# Designing a minibinder against a putative antirestriction protein

The target is a putative antirestriction protein from Enterobacteriaceae.

Target sequence: MPKRLYTRWRKKMMPEYEGGFWHFIRLPDGGGYMMPDGDRFHMVNGANWFDRTVSADAAGVILTSLVINRQLWLYHDSGDAGLTQLYRMRDAQLWRHIEFHPECNAIYAALD

Starting binder: MSEDKVRLKYTPVPKGGLVHIDFKFIDMKTKKVLLTLASTIPAIPNDKEQAIEIEKAVDEATAKFREWLKANQ

The predicted pose of the binder on its target:
């Protein structure tokens, strides 16, 4: 997971966040995500008017999905078929998790 | 309980010359922690080598969880 992209998205979407350590989640069917330490986080996305407070777990899913999407675009555009397919698989694995997430509607809204 | 219903949450924390890792194996339906494990490995300045050692610790913790499942079924 590209830590610099994750930090960039975190700073953009979580302007009130002041740092901490990170947790890593491995999903049983493959893939995973990183999440901030804490309980709830205020997240904003000006591009789609998202402005909600979500759990640390949901925040992590949102940020990780944004990183995966950026990496997919970069590898596809550069012609790296191997990394493109890897990140397509990671994207699919994360979205299957999102479908059953208790905060799926907030996650959908953040990523719209 | 099937392994495909369990997620692993792990948290590497640097402490001086060491990295301490907490592992939590969580039932995806109930959200309850089934097993907690911990590991301590040397801190390595090379990020790629450090990631490899963390992955080894994760694999070892996962193997211990599988044995725990067999013993507690």
């Amino acid at each position: 997971m590209p830590k610099r992209l994750y930090t960039r998205w975190r700073k953009k979407m979580m302007p009130e966040y002041e740092g901490g350590f990170w947790h890593f989640i491995r999903l049983p069917d493959g893939g995973g995500y990183m999440m901030p330490d804490g309980d709830r986080f205020h997240m904003v996305n000006g591009a789609n008017w998202f402005d909600r407070t979500v759990s640390a777990d949901a925040a992590g899913v949102i940020l990780t999905s944004l990183v995966i999407n950026r990496q997919l675009w970069l590898y596809h555009d550069s012609g790296d078929a191997g990394l493109t397919q890897l990140y397509r698989m990671r994207d699919a694995q994360l979205w299957r998790h999102i479908e059953f997430h208790p905060e799926c509607n907030a996650i959908y809204a953040a990523l719209d | 309980m099937s392994e495909d219903k369990v997620r692993l949450k792990y948290t590497p924390v640097p402490k001086g010359g060491l990295v301490h890792i907490d592992f939590k194996f969580i039932d995806m339906k109930t959200k309850k922690v089934l097993l907690t494990l911990a590991s301590t490995i040397p801190a390595i300045p090379n990020d790629k080598e450090q990631a490899i050692e963390i992955e080894k610790a994760v694999d070892e913790a996962t193997a211990k969880f599988r044995e725990w499942l067999k013993a507690n079924q």

Every structure and binding effect described here is predicted by computation, not measured.

## The binder's first strand and its helix

Problem: What happens when a variant changes proline 12 to tryptophan, in the binder's first strand?

Solution: The predicted effect is negative, so the starting design remains the incumbent, the best so far. Pro12 rests against target Phe24, whereas the tryptophan variant has no reliable placement on the target. The much larger ring may not fit there.

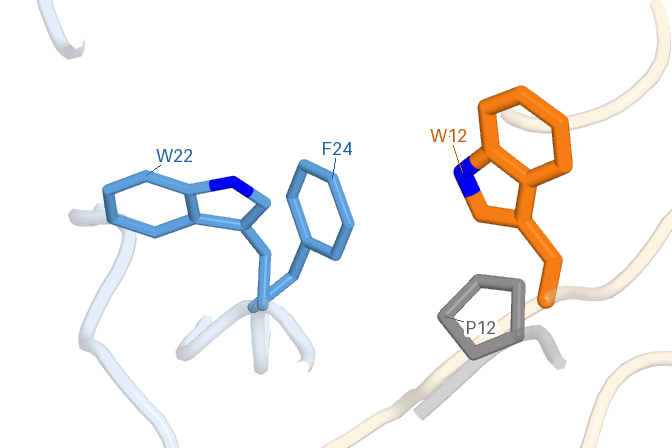
Proline 12 to tryptophan, with the old side chain gray, the new one orange, and target Trp22 and Phe24 blue. Throughout, dashed lines are the polar contacts of just the one model drawn; the discussion ignores those that don't recur across predictions.

Problem: What about glutamate 3 to phenylalanine and methionine 28 to lysine in the binder's loops, with leucine 8 to tyrosine and tyrosine 10 to isoleucine in its first strand?

Solution: Together they have a strongly negative predicted effect. In the incumbent, Leu8 and Tyr10 form backbone hydrogen bonds with target Arg26 and Phe24, pairing strand with strand. Tyr10 also leans on both residues, and binder Met28 meets target Pro28. The variant cannot be placed with confidence, and no single substitution can be blamed.

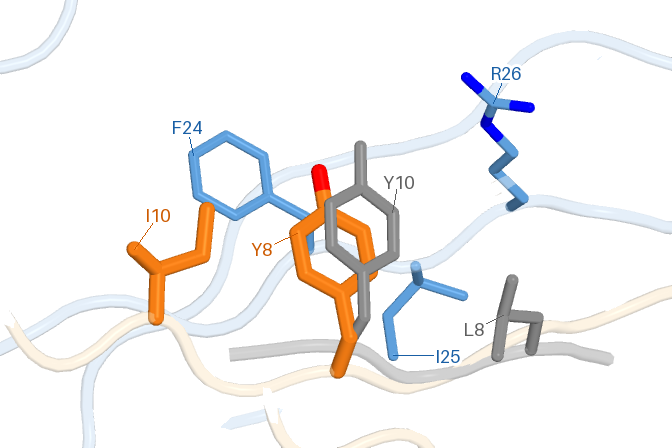
Leucine 8 to tyrosine and tyrosine 10 to isoleucine, overlaid on the incumbent's pose beside target Phe24, Ile25 and Arg26.

Problem: In the binder's helix, how does glutamate 55 to tyrosine fare?

Solution: The predicted effect is about neutral, and the incumbent stays. Uncharged tyrosine gives up the salt bridge to target Arg26, and binder Val58 loses its packing against that arginine. These contacts appear dispensable here.

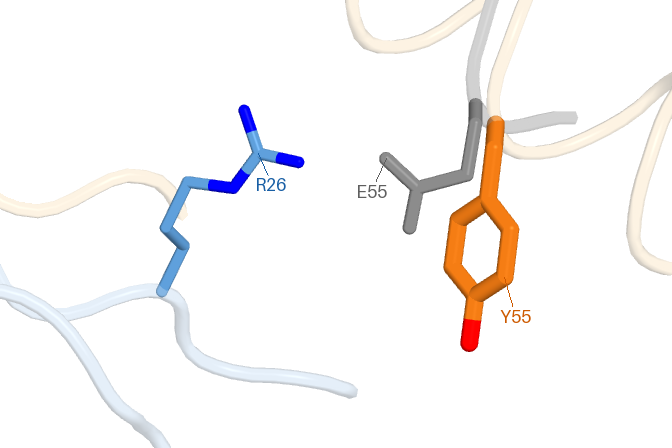
Glutamate 55 to tyrosine, with target Arg26.

Problem: What follows from valine 6 to leucine, arginine 7 to alanine and proline 12 to arginine, all in the first strand?

Solution: A large negative effect is predicted, with no dependable pose. Binder Arg7 ordinarily lies against target Ile25, hydrogen-bonds to Tyr33 and forms a salt bridge with Asp57. Alanine cannot supply those polar side-chain contacts, but the loss of Pro12 is also a suspect.

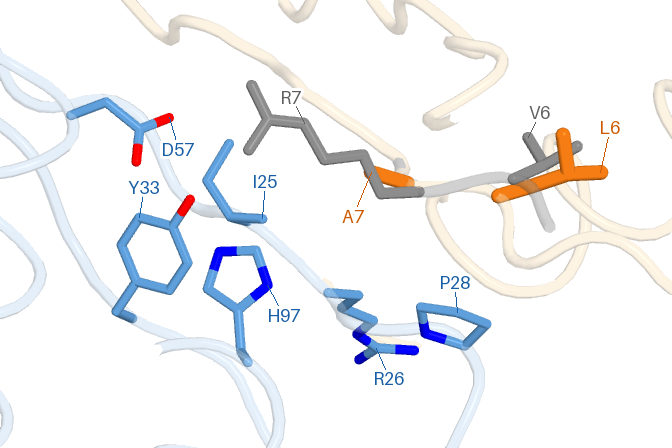
Arginine 7 to alanine and valine 6 to leucine, overlaid on the incumbent's pose near target Ile25, Pro28, Tyr33 and Asp57.

Problem: Take lysine 9 to phenylalanine and threonine 11 to methionine in the strand, plus aspartate 59 to glutamate in the helix. What results?

Solution: The predicted effect is strongly negative, and the pose is uncertain. In the incumbent, Lys9 lies across target His23 and Ile25, Thr11 touches target Phe21 and hydrogen-bonds to His23, and Asp59 pairs with target Arg26. Methionine lacks threonine's hydroxyl, one possible cost among several.

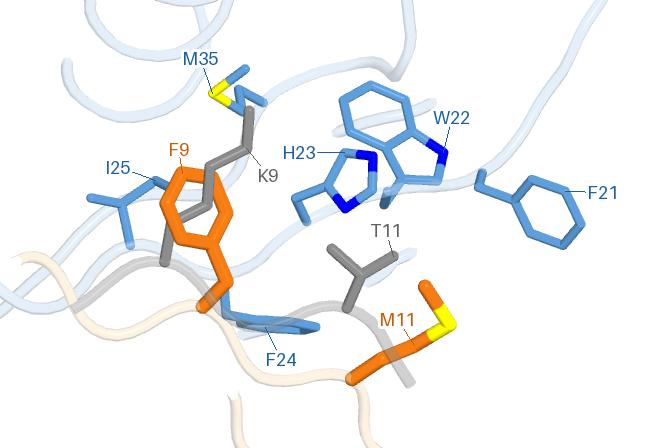
Lysine 9 to phenylalanine and threonine 11 to methionine, with target Phe21, His23 and Ile25.

Problem: How do arginine 7 to tyrosine, lysine 9 to tyrosine and, in the helix, valine 58 to glutamate act together?

Solution: Little change is predicted, and the variant is not kept. Binder Tyr7 retains packing against target Ile25 but drops arginine's polar contacts, while Tyr9 keeps lysine's packing and adds a hydrogen bond to target His23. Binder Glu58 gains a salt bridge to target Arg26 as Glu55 loses its own. Gains and losses may cancel.

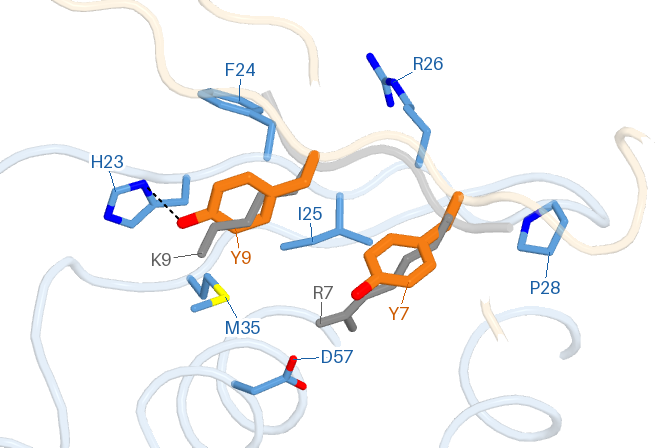
Lysine 9 to tyrosine and arginine 7 to tyrosine, with target His23, Ile25 and Asp57.

Problem: What comes of aspartate 4 to asparagine, lysine 9 to arginine, proline 12 to valine and valine 58 to lysine?

Solution: This set is strongly negative in its predicted effect, and no trustworthy pose emerges. It removes the proline that meets target Phe24 and puts a positive charge where binder Val58 adjoins target Arg26. Either could contribute.

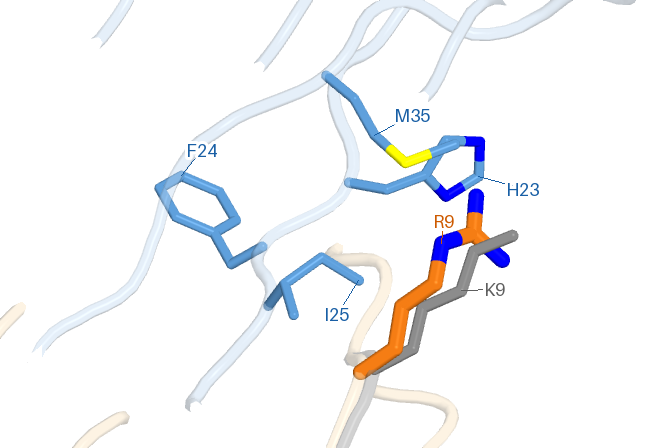
Lysine 9 to arginine, overlaid on the incumbent's pose near target His23, Ile25 and Met35.

Problem: What does proline 12 to isoleucine do alone?

Solution: Its predicted effect is negative, again without a reliable pose. Isoleucine is hydrophobic and smaller than tryptophan, so excess bulk is probably not the whole story. Proline's compact ring or its constrained backbone may suit target Phe24.

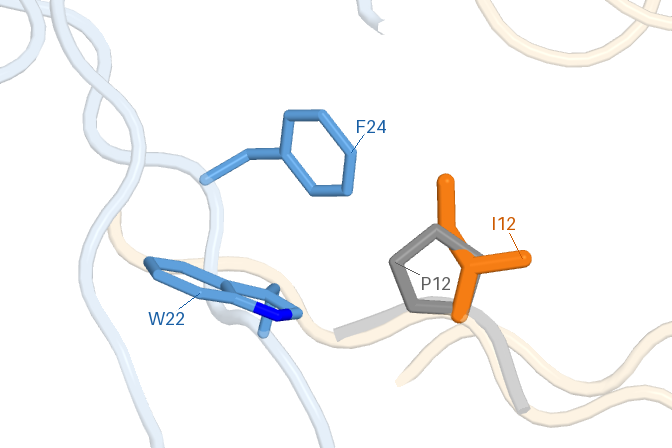
Proline 12 to isoleucine, with target Trp22 and Phe24.

Problem: And glutamate 3 to isoleucine, arginine 7 to proline, lysine 9 to leucine and proline 12 to aspartate?

Solution: The prediction is a large negative effect, with the binder's placement unresolved. Aspartate brings a charge to the position facing target Phe24, and proline at binder position 7 may distort the strand. Their contributions cannot be separated.

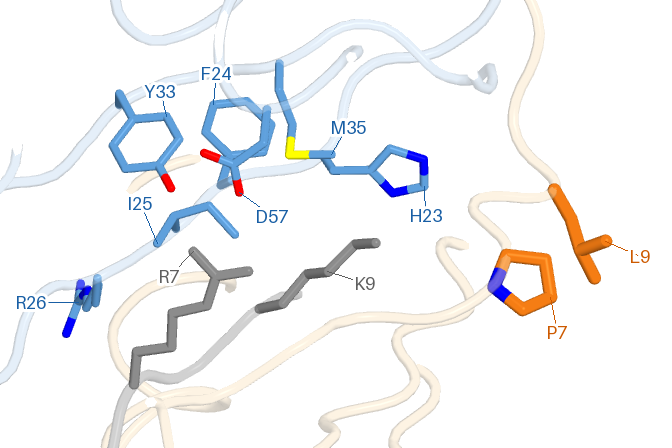
Arginine 7 to proline and lysine 9 to leucine, overlaid on the incumbent's pose near target His23, Ile25, Tyr33 and Asp57.

Problem: How does a variant fare with aspartate 4 to tyrosine, arginine 7 to leucine, tyrosine 10 to tryptophan and threonine 11 to asparagine?

Solution: Its predicted effect is strongly negative. Even with Pro12 intact, no convincing pose is found. Altering the side chains that meet target Phe21, His23, Phe24 and Ile25 all at once plausibly spoils the fit between the strands.

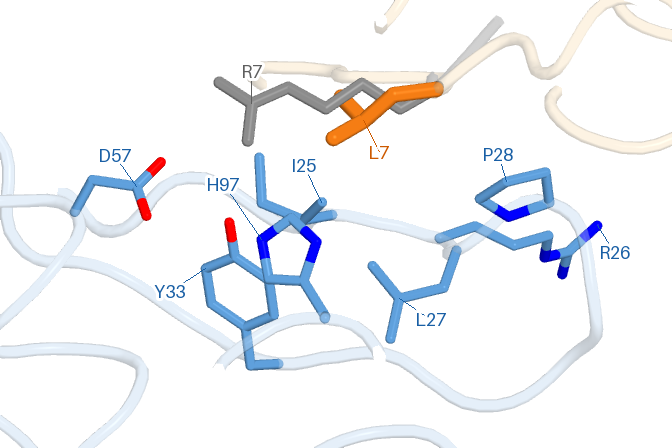
Arginine 7 to leucine, with target Ile25, Tyr33 and Asp57.

## The amino-terminal loop and the periphery

Problem: In the binder's opening loop, what does aspartate 4 to lysine do?

Solution: The predicted effect is positive, and this variant becomes the incumbent. Asp4 only grazes target Pro28, and Lys4 has no lasting contact. Its neighbor Lys5, however, now rests on target Pro28 and forms a salt bridge with Asp29. Removing a negative charge may let the loop approach that acidic residue.

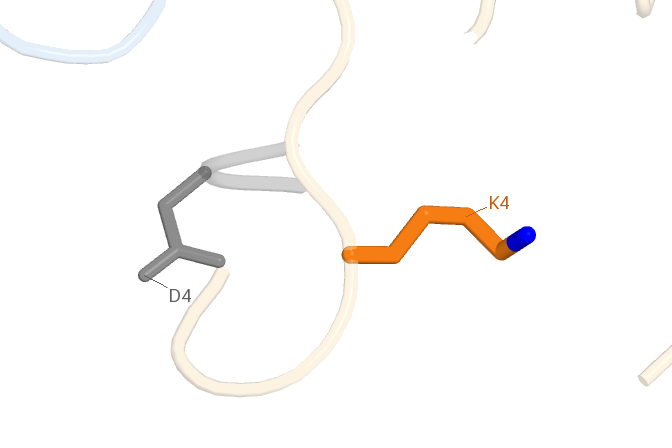
Aspartate 4 to lysine, with the earlier binder overlaid on the variant's pose and no target residue near enough to draw.

Problem: What about glutamate 67 to lysine, in the helix?

Solution: The predicted effect is roughly neutral, leaving the incumbent in place. Neither side chain steadily touches the target, which suggests that added positive charge does not help just anywhere.

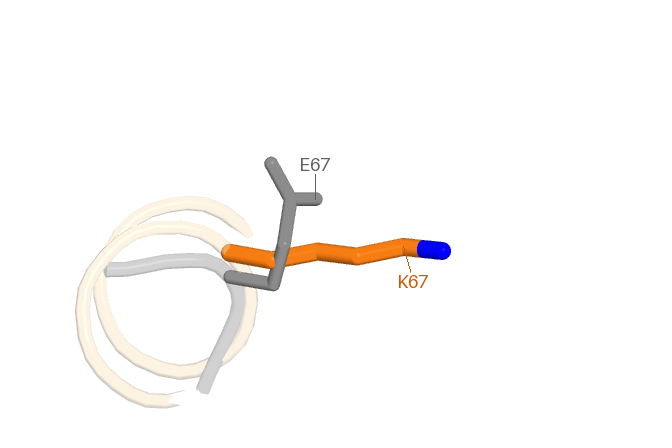
Glutamate 67 to lysine, with no target residue near enough to draw.

Problem: What results from lysine 5 to asparagine, arginine 7 to alanine and, in the third strand, threonine 36 to proline?

Solution: A strongly positive effect is predicted, and all three substitutions carry forward. The contacts do not explain it. Binder Asn5 and Ala7 merely brush the target, losing the salt bridges to its Asp29 and Asp57, and binder Asp59 loses its bridge to target Arg26. Pro36, like the threonine before it, has no steady target contact. It might influence the binder's own fold, but nothing isolates its role.

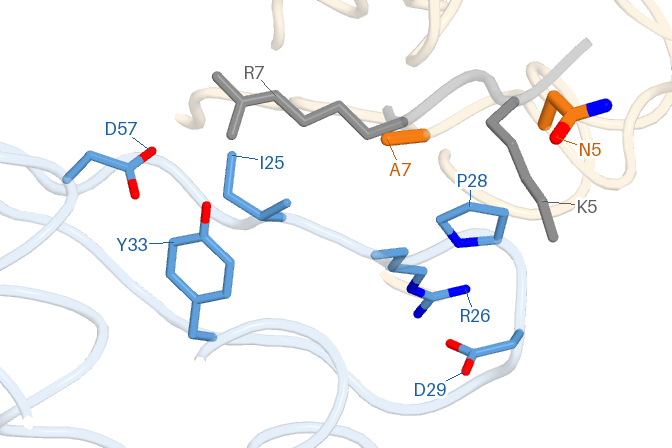
Arginine 7 to alanine and lysine 5 to asparagine, with target Ile25, Pro28, Asp29, Tyr33 and Asp57.

Problem: Consider valine 6 to threonine in the first strand, asparagine 46 to aspartate in a loop, and glutamate 49 to lysine and valine 58 to alanine in the helix. Which way does it go?

Solution: The predicted effect is positive, making this the new incumbent. Positions 6 and 58 still only skim the target, and 46 and 49 make no steady contact. Elsewhere, binder Glu55 adds a backbone hydrogen bond to target Arg26, and Asp59 recovers its salt bridge. The smaller Ala58 may let the helix settle around that arginine, though credit belongs to the whole set.

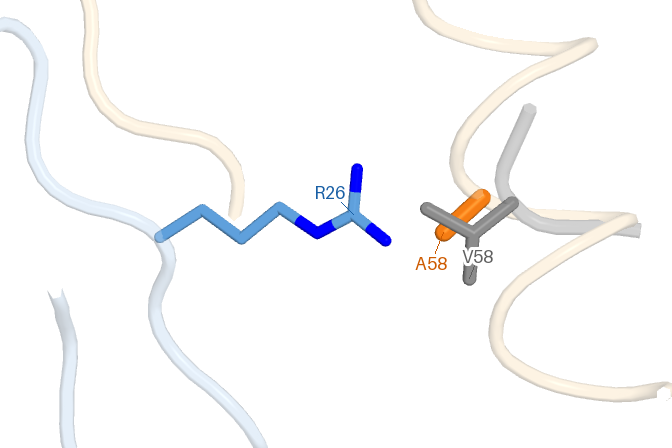
Valine 58 to alanine, with target Arg26.

## Along the paired strands

Problem: What happens with threonine 6 to valine, proline 12 to tyrosine and methionine 28 to glutamate?

Solution: Their predicted effect is strongly negative. Binder Tyr12 still meets target Phe24 and adds a hydrogen bond to target Lys3, but Thr11 switches its hydrogen bond from target His23 to the backbone of Trp22. Charged Glu28 also loses methionine's nonpolar packing against target Pro28. These disturbances may outweigh the added bond.

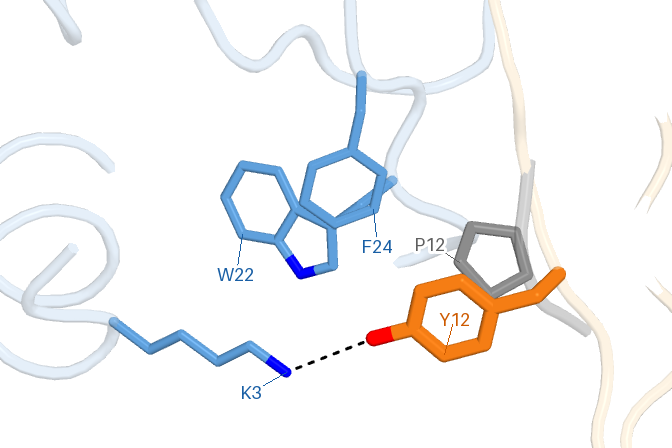
Proline 12 to tyrosine, with target Lys3, Trp22 and Phe24.

Problem: How about asparagine 5 to serine, threonine 6 to lysine, tyrosine 10 to phenylalanine and, in the second strand, isoleucine 21 to leucine?

Solution: A large negative effect is predicted, and the pose shifts. Binder Phe10 keeps its backbone bond and packing with target Phe24 but no longer lies against Arg26. Tyrosine's hydroxyl may help there, although the other substitutions could matter despite having little or no target contact.

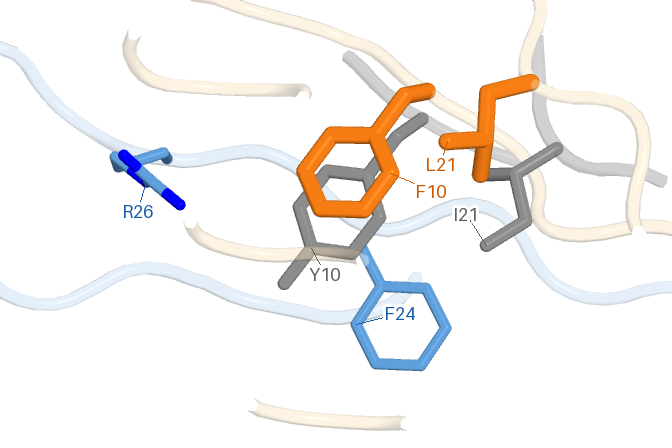
Tyrosine 10 to phenylalanine and isoleucine 21 to leucine, with target Phe24 and Arg26.

Problem: What do asparagine 5 to glycine, threonine 6 to tryptophan and tyrosine 10 to isoleucine produce?

Solution: The predicted effect is negative. Binder Ile10 preserves tyrosine's contacts with target Phe24 and Arg26, positions 5 and 6 still graze target Pro28, and binder Thr11 gains packing against target Phe21. The contacts leave this result unexplained.

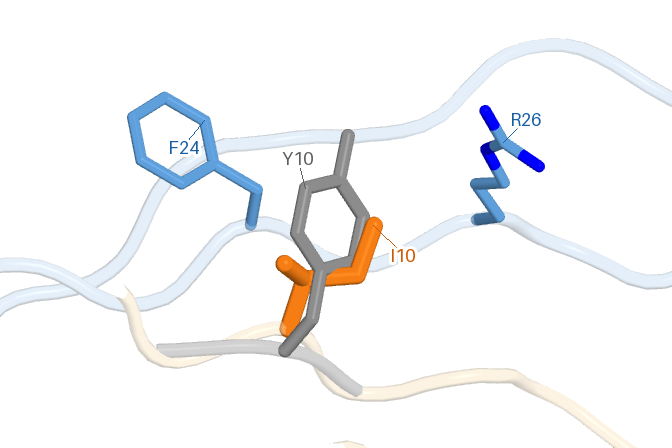
Tyrosine 10 to isoleucine, with target Phe24 and Arg26.

Problem: What does threonine 6 to lysine do by itself?

Solution: It has a negative predicted effect. Thr6 brushes target Pro28, and lysine adds only a faint touch on Leu27, so the contacts say little. Threonine's branched side chain may better support the strand. This substitution could also account for part of the loss in the Phe10 variant.

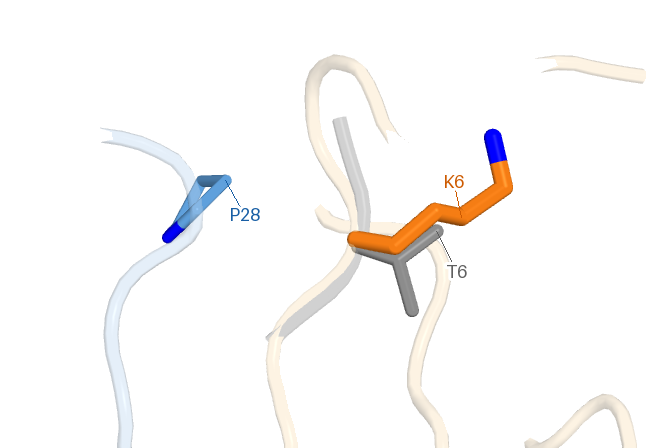
Threonine 6 to lysine, with target Pro28.

Problem: How does lysine 9 to tryptophan compare with the incumbent?

Solution: The predicted effect is negative. Binder Trp9 keeps the packing against target His23, adds a hydrogen bond to it and reaches Met35, but abandons Ile25. Lysine's slender, flexible chain may span His23 and Ile25 better. Tyr9, in the earlier neutral variant, touches both as well.

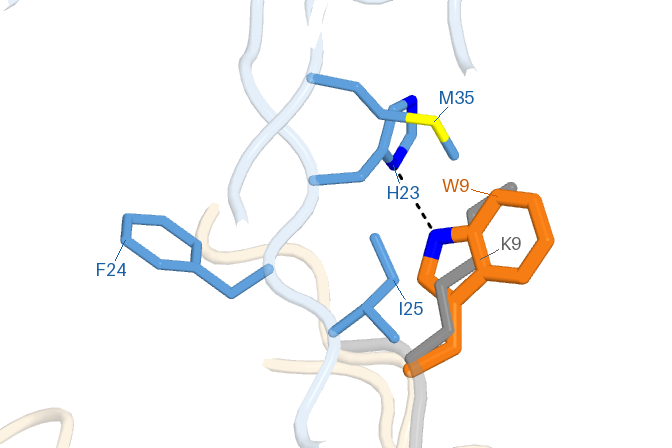
Lysine 9 to tryptophan, with target His23, Ile25 and Met35.

## The whole interface

The best design is the variant that introduces Thr6, Asp46, Lys49 and Ala58 on top of Lys4, Asn5, Ala7 and Pro36. Relative to the start, the predicted effect is strongly positive, and the interface is modelled with confidence.

Final binder: MSEKNTALKYTPVPKGGLVHIDFKFIDMKTKKVLLPLASTIPAIPDDKKQAIEIEKAADEATAKFREWLKANQ

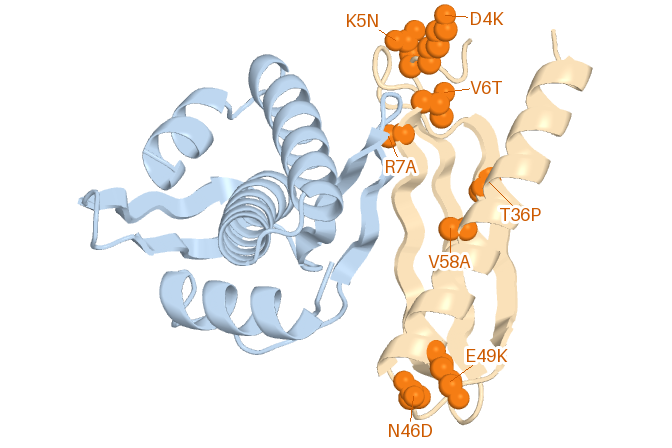
The final complex, with the target pale blue, the binder pale orange and side chains that differ from the start as orange spheres.

The predictions favor a binder strand that pairs with the target's, using the backbones of Leu8 and Tyr10 to bond with target Arg26 and Phe24. Along it, they favor compact Pro12 against target Phe24, tyrosine at position 10 across Phe24 and Arg26, and a side chain at position 9, such as lysine, that spans target His23 and Ile25. Small, polar Thr11 hydrogen-bonds to target His23, while nonpolar Val13 and Met28 cover target Phe21 and Pro28. From the binder's helix, acidic Glu55 and Asp59 engage target Arg26, though neither salt bridge appears indispensable. The preferences at binder positions 10, 11 and 28 rest only on combined substitutions.

The predictions argue against replacing Pro12, since every variant that does so fares worse, and against tryptophan at position 9 or lysine at position 6. They do not require salt bridges from binder positions 5 and 7, where the favored design carries small, uncharged residues while keeping the strand pairing intact.